# Tuning a minibinder against a Burkholderiales FMN-binding protein

The target is a pyridoxamine 5'-phosphate oxidase Alr4036 family FMN-binding domain-containing protein from Burkholderiales.

Target sequence: MNIQPSATEADLVHRIWTELQRATVDRHHEWRSPVLATTGLDGLPQARTVVLRSADASTSQLVFFTDSRSPKAAELLAQPAATFVFWSKRLSWQLRVRAQAQVHRTGPLVESAWGRVSQSPAAGDYLASGVPGSALSSTTGVNTGEHHLALVIAQIDSIDWLELAREGHRRARLTGNTVVWLVP

Starting binder: QLTPFQQFMLLMEEEARRAGMSLEDFLQDFFYNDDDEDMRRLRRRVEERFGMSADDFKELFYDFQ

Co-folded model of the target and the binder:
Amino acid sequence: MNIQPSATEADLVHRIWTELQRATVDRHHEWRSPVLATTGLDGLPQARTVVLRSADASTSQLVFFTDSRSPKAAELLAQPAATFVFWSKRLSWQLRVRAQAQVHRTGPLVESAWGRVSQSPAAGDYLASGVPGSALSSTTGVNTGEHHLALVIAQIDSIDWLELAREGHRRARLTGNTVVWLVP
Amino acid sequence: QLTPFQQFMLLMEEEARRAGMSLEDFLQDFFYNDDDEDMRRLRRRVEERFGMSADDFKELFYDFQ
């Protein structure tokens, strides 16, 4: 049985997505650089910062860029389950977002993103023949013509929302438009 | 020929060495310490040299982690 969200619940869901969407265009928004947790190839936890590039409420998807040769790309190919952690001091909000992440190295979305990145000073870094951190050689810097930009599209399973407030903390789990209130 | 990001990372390695800091700690200051006058000067120098801001390099750094 679906419980229709109250006006307060609908406002919460809308505000979360509004702030996520603002983070994709405001480089100073606290949610632009969340932590991404993955399962390492050795089965142990791994985490690092990523840059939020897209947030689409209608599909419940988040997108970030990576180099297809990066450790996180290999980890997500092996185990797509991942968690994002967002923190905002301004809102006093933490989000823990569970998602299934797919690495896209080709296709229309990748080529559209590449069309924008390739016109920026960063283009060369995605075209470099050597993996970041690898040894340089006398032929280093010769472009192969193949770019290594990948999009990671994360399909959200759930959002664990926590608000810290002196009047009392609040916590909820969002699954689609369903809101379940939790003990903080 | 080194890319702008590769050149930036070599510069950061050299500056960290001169400051007696690990690269990781130095980058943390470079990307996030808005109150450090030396870091403000270095960020301006980086932008003038590369045509890319500290924020541009920060986002590339995260993309490649």

All structures and binding effects here come from computation, not measurement.

## Variant 1

Q: The binder's Phe64 rests against target Asp67, Asp125, Tyr126 and Pro132. Is leucine in its place predicted to be enhancing, neutral or detrimental for affinity?

A: Enhancing, so this becomes the parent for further mutations. Leu64 gives up only Pro132, while binder Leu60 reaches target Asp125 and binder Gln65 hydrogen-bonds to target Lys72. The smaller side chain may let the helix settle better.

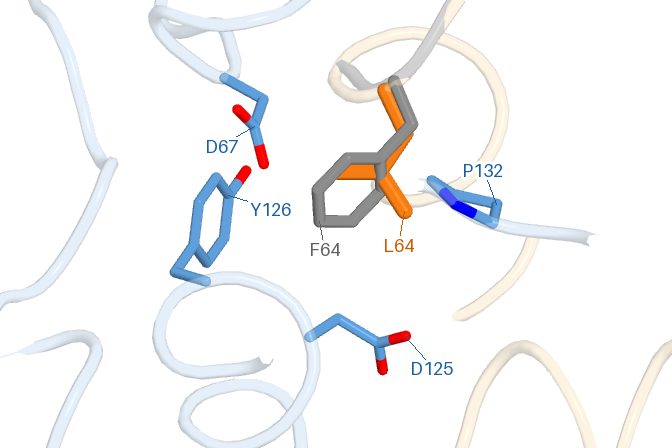
Leucine (orange) in place of Phe64 (gray), with target Asp67, Asp125, Tyr126 and Pro132 (blue). Here and below, any dashes link polar atoms that lie close in one sampled model; a bond that most other predictions lack is treated as absent in the text.

## Variant 2

Q: Binder Thr3 hydrogen-bonds to target Asp125, Asp63 salt-bridges target Arg53, and Leu64 touches target Tyr126. What are serine, asparagine and phenylalanine in their respective places likely to do to binding?

A: Likely diminish it greatly. No reliable bound arrangement emerges, and this variant cannot separate the mutations' effects.

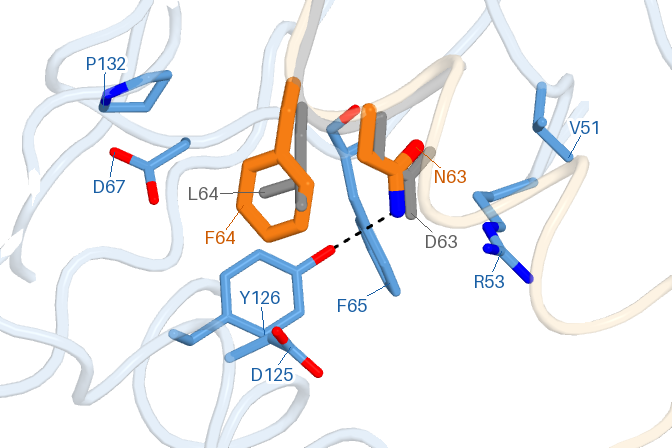
Asparagine and phenylalanine in place of Asp63 and Leu64, near target Arg53 and Tyr126.

## Variant 3

Q: Binder Asp55 and Asp56 engage target Arg27, while Leu64 meets target Asp67, Asp125 and Tyr126. Does glutamate in place of each aspartate, with valine in place of Leu64, cost any predicted binding?

A: Yes, a great deal. The binder's placement becomes uncertain. Charge is unchanged, which suggests that side-chain length or shape matters.

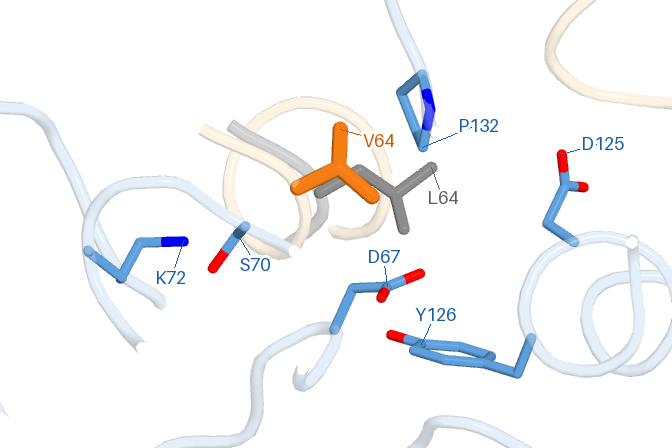
Valine in place of Leu64, near target Asp67, Asp125 and Tyr126.

## Variant 4

Q: Binder Tyr62 lies against target Thr49 and Val51, with a backbone hydrogen bond to Lys72. Does isoleucine in its place damage modelled binding?

A: It does, severely. Ile62 touches target Thr49, Val50 and Val51, but the hydrogen bond disappears. A branched side chain may fit this strand less well than a flat ring.

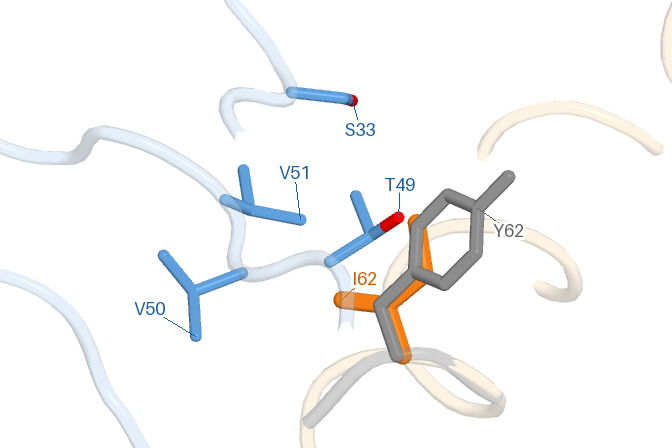
Isoleucine in place of Tyr62, beside target Thr49, Val50 and Val51.

## Variant 5

Q: Binder Gln1 grazes target Thr140, Met52 touches target Pro121 and Ala122, and Glu59 salt-bridges target Arg27, Arg32 and Arg53. Might asparagine, tyrosine and glutamine in their respective places make a weaker predicted binder?

A: Yes, much weaker. Gln59 hydrogen-bonds to target Arg53 but forms no salt bridges, Tyr52 meets target Ser120 and Pro121, and Asn1 has no lasting contact. Losing charge beside the arginines is a plausible cause, though not an isolated one.

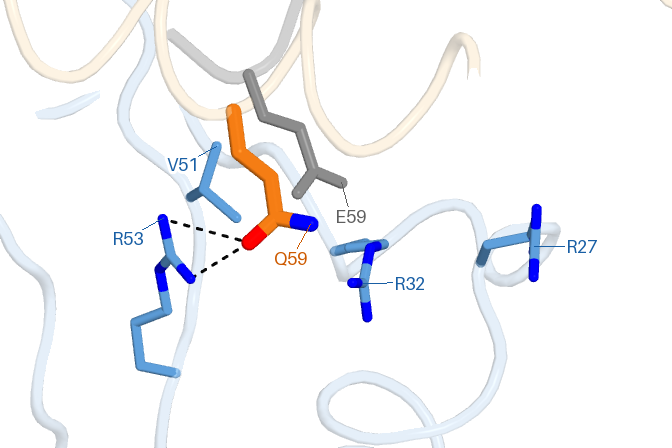
Glutamine in place of Glu59, among target Arg27, Arg32 and Arg53.

## Variant 6

Q: Binder Phe5 contacts target Asp125, Asp55 contacts target Arg27, and Asp63 pairs with target Arg53. How should we classify the predicted effect of tyrosine, histidine and leucine in their respective places?

A: Strongly detrimental. No convincing complex results, perhaps because removing acidic groups weakens attraction to an arginine-rich surface.

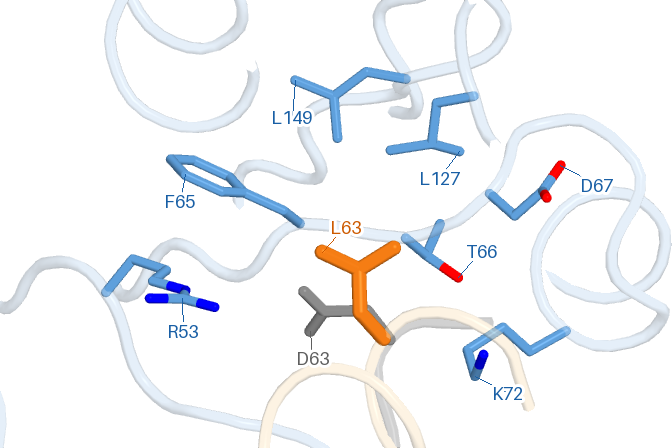
Leucine in place of Asp63, near target Arg53, Phe65 and Lys72.

## Variant 7

Q: Binder Arg43, in the third helix, has no stable target contact. What is lysine in its place likely to do to binding?

A: Likely next to nothing, and the parent stays. Lys43 keeps the charge and also makes no lasting contact, which probably explains the tolerance.

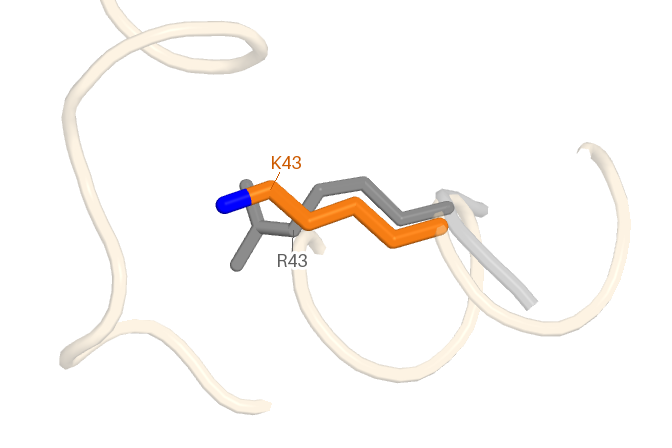
Lysine in place of Arg43, with no target residue nearby.

## Variant 8

Q: Binder Asp63 salt-bridges target Arg53, touches Phe65, and hydrogen-bonds with Thr66, Lys72 and Tyr126. Does glutamine in its place cost any predicted binding?

A: Yes, much is lost. Gln63 keeps target Phe65 and Thr66 and adds a backbone bond with Asp67, but loses Lys72 and Tyr126. The salt bridge becomes a plain hydrogen bond. Lost charge, extra length or both could be responsible.

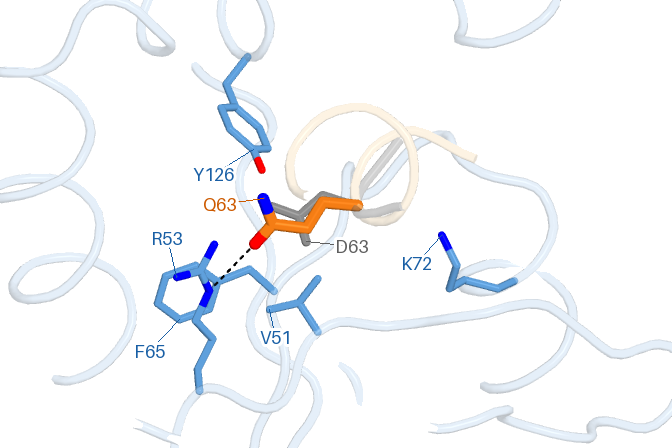
Glutamine in place of Asp63, with target Arg53, Lys72 and Tyr126.

## Variant 9

Q: Does asparagine in place of Asp63, the binder's partner for target Arg53 and Tyr126, damage modelled binding on its own?

A: It does, badly. The binder no longer docks convincingly. Asparagine is nearly aspartate's size but neutral, so negative charge appears to be what this position needs.

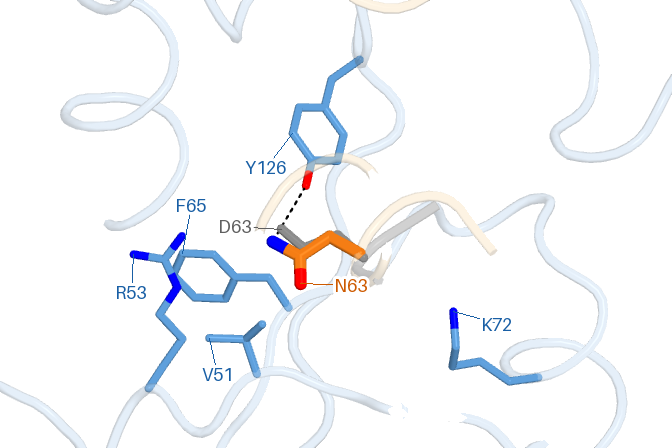
Asparagine in place of Asp63, near target Arg53, Lys72 and Tyr126.

## Variant 10

Q: Binder Thr3 hydrogen-bonds to target Asp125, Asp56 pairs with target Arg27, and Leu60 touches target Ala122, Asp125 and Tyr126. Might tryptophan in place of both Thr3 and Asp56, with methionine in place of Leu60, weaken predicted binding?

A: Yes, greatly. Met60 keeps leucine's contacts, but Trp3 touches only target Gly124, and Trp56 moves to target Pro121 and Ala122. The added bulk may not repay the lost polar bonds.

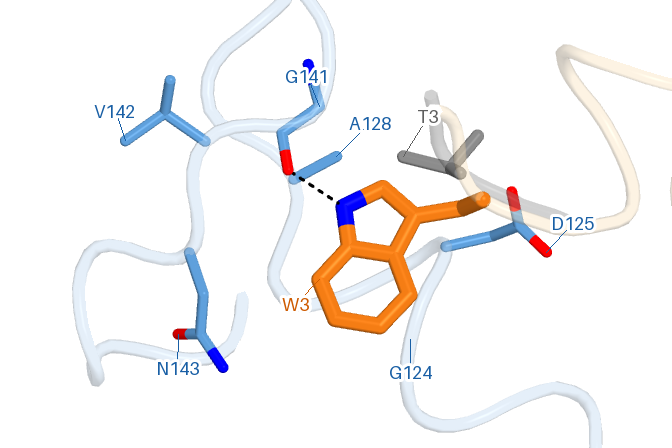
Tryptophan in place of Thr3, near target Gly124 and Asp125.

## Variant 11

Q: Binder Phe5, in the first helix, leans on target Asp125 and shares a backbone hydrogen bond with it. Is methionine in its place predicted to be enhancing, neutral or detrimental?

A: Enhancing, and Met5 joins Leu64 in the parent. It keeps the hydrogen bond without the packing, while binder Pro4 now meets target Gly124. A flexible chain may let this helix end sit more comfortably.

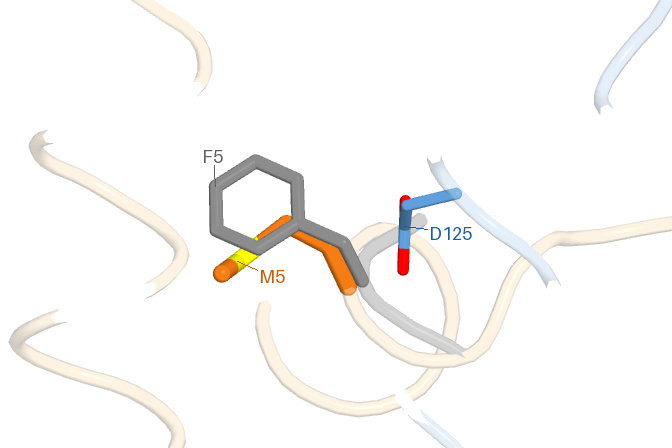
Methionine in place of Phe5, beside target Asp125.

## Variant 12

Q: Binder Phe50 brushes target Pro121, Leu60 touches target Ala122, Asp125 and Tyr126, and Tyr62 covers target Thr49 and Val51. What are valine, tryptophan and phenylalanine in their respective places likely to do to binding?

A: Likely diminish it sharply. Val50 and Phe62 keep the old contacts, while Trp60 trades target Tyr126 for Pro121 and hydrogen-bonds to Asp125. Binder Thr3, Met52 and Asp63 lose some contact, possibly because the large ring crowds the interface, though no mutation is isolated.

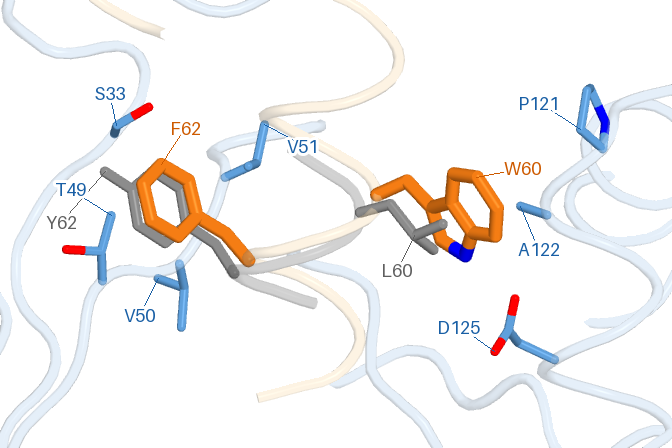
Tryptophan and phenylalanine in place of Leu60 and Tyr62, with target Val51, Pro121 and Asp125.

## Variant 13

Q: Binder Thr3 contacts target Asp125, Leu60 touches target Ala122, and Tyr62 covers target Val51. Do tyrosine, phenylalanine and glutamate in their respective places cost any predicted binding?

A: Yes, the loss is large. Without a dependable model of the complex, contacts cannot explain why.

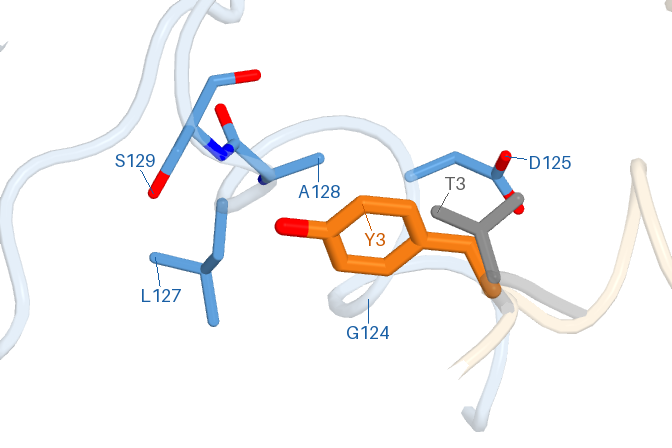
Tyrosine in place of Thr3, overlaid on the parent's pose near target Gly124 and Asp125.

## Variant 14

Q: Binder Pro4 touches target Gly124, while binder Asp34 and Phe61 have no persistent target contacts. Does valine in place of Pro4, with tyrosine in place of both Asp34 and Phe61, damage modelled binding?

A: It doesn't; predicted binding improves, and all three enter the parent. Val4 meets target Pro121, Tyr34 reaches target His28, and Tyr61 stays unengaged. Binder Asp55 adds packing against target Arg27 and a hydrogen bond to His28, although binder Gln65 releases target Lys72. Broader loop coverage may explain the gain, but credit belongs to the set.

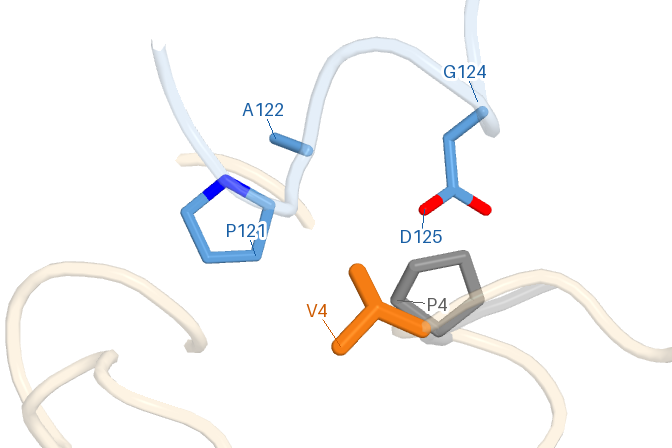
Valine in place of Pro4, near target Pro121 and Gly124.

## Variant 15

Q: Binder Glu59 pairs with target Arg27, Arg32 and Arg53 and touches Val51. Might aspartate in its place make a weaker predicted binder?

A: Not weaker, just about equivalent, so the parent keeps Glu59. Asp59 retains those contacts, suggesting that charge matters more than reach here.

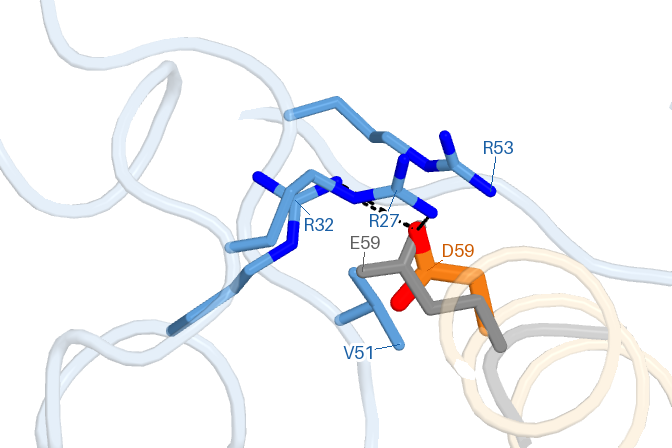
Aspartate in place of Glu59, among target Arg27, Arg32 and Arg53.

## Variant 16

Q: Binder Thr3 nestles against target Gly124 and Asp125, hydrogen-bonding to the latter. How should we classify the predicted effect of lysine in its place?

A: Detrimental. Lys3 touches target Asp125 without forming a salt bridge, and loses the hydrogen bond and Gly124 contact. Binder Val4 gains a backbone bond to that aspartate, but threonine's short, hydroxyl-bearing side chain seems the better fit.

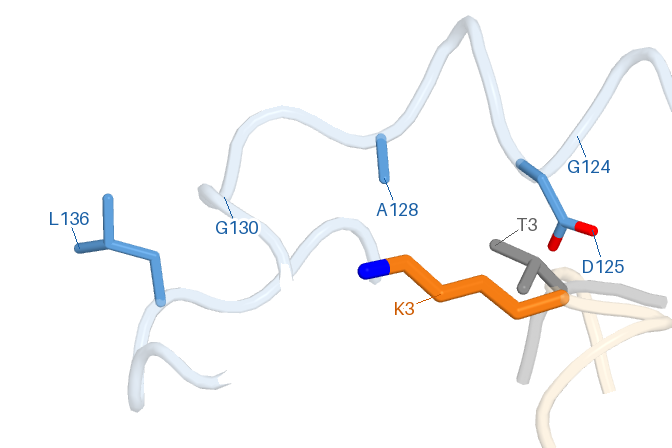
Lysine in place of Thr3, beside target Gly124 and Asp125.

## Variant 17

Q: Binder Leu60 touches target Ala122 and Tyr126, Asp63 pairs with target Arg53, and Leu64 meets target Asp67, Asp125 and Tyr126. What is isoleucine in place of both Leu60 and Asp63, with arginine in place of Leu64, likely to do to binding?

A: Likely diminish it greatly. Ile60 only skims its partners, and Ile63 keeps backbone bonds but lacks the salt bridge. Arg64 pairs with target Asp67 yet sits near the like-charged target Arg69. Given the single mutations of Asp63, its lost charge probably contributes.

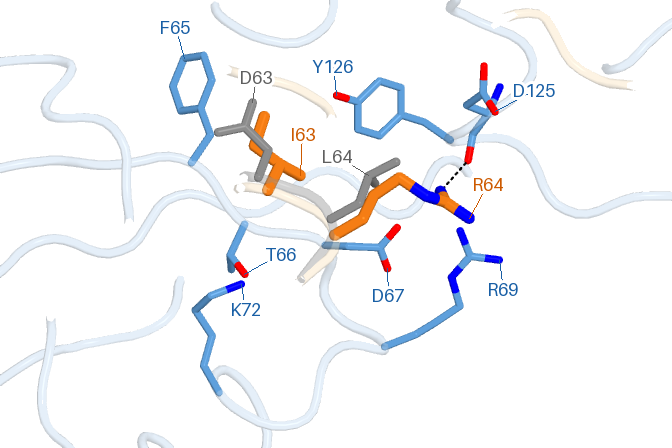
Isoleucine and arginine in place of Asp63 and Leu64, with target Phe65, Asp67 and Arg69.

## What this target wants

The best design is variant 14, predicted to bind far better than the start. It carries Val4, Met5, Tyr34, Tyr61 and Leu64.

Final binder: QLTVMQQFMLLMEEEARRAGMSLEDFLQDFFYNYDDEDMRRLRRRVEERFGMSADDFKELYYDLQ

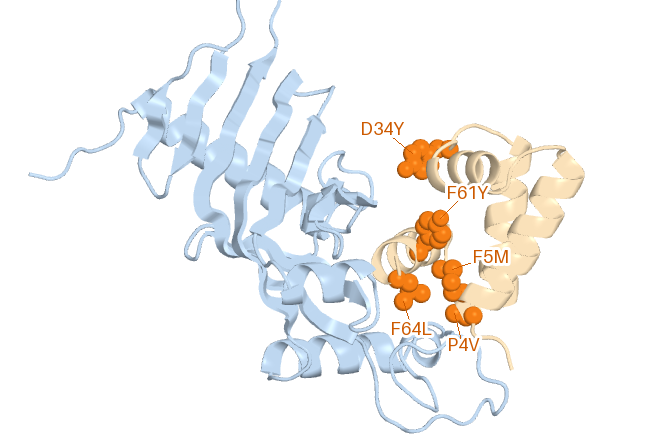
The final complex, with the target pale blue, the binder pale orange and mutated side chains as orange spheres.

The predictions favor an acidic fourth helix facing target Arg27, Arg32 and Arg53. Binder Asp63 is the clearest requirement, since even its neutral relatives fare much worse. Position 59 accepts either acid, and Asp55 and Asp56 look worth keeping, though they change only alongside other mutations.

For packing, the predictions favor tyrosine over isoleucine at binder position 62, and leucine at 64 and methionine at 5 over phenylalanine. Small, polar Thr3 suits target Asp125. Val4, Tyr34 and Tyr61 help as a group, with new contacts to target Pro121 and His28.

They argue against neutralizing Asp63 or placing lysine at position 3 merely because an acid is nearby. Less certainly, they also disfavor replacing Leu60, as every combination that does so fares much worse.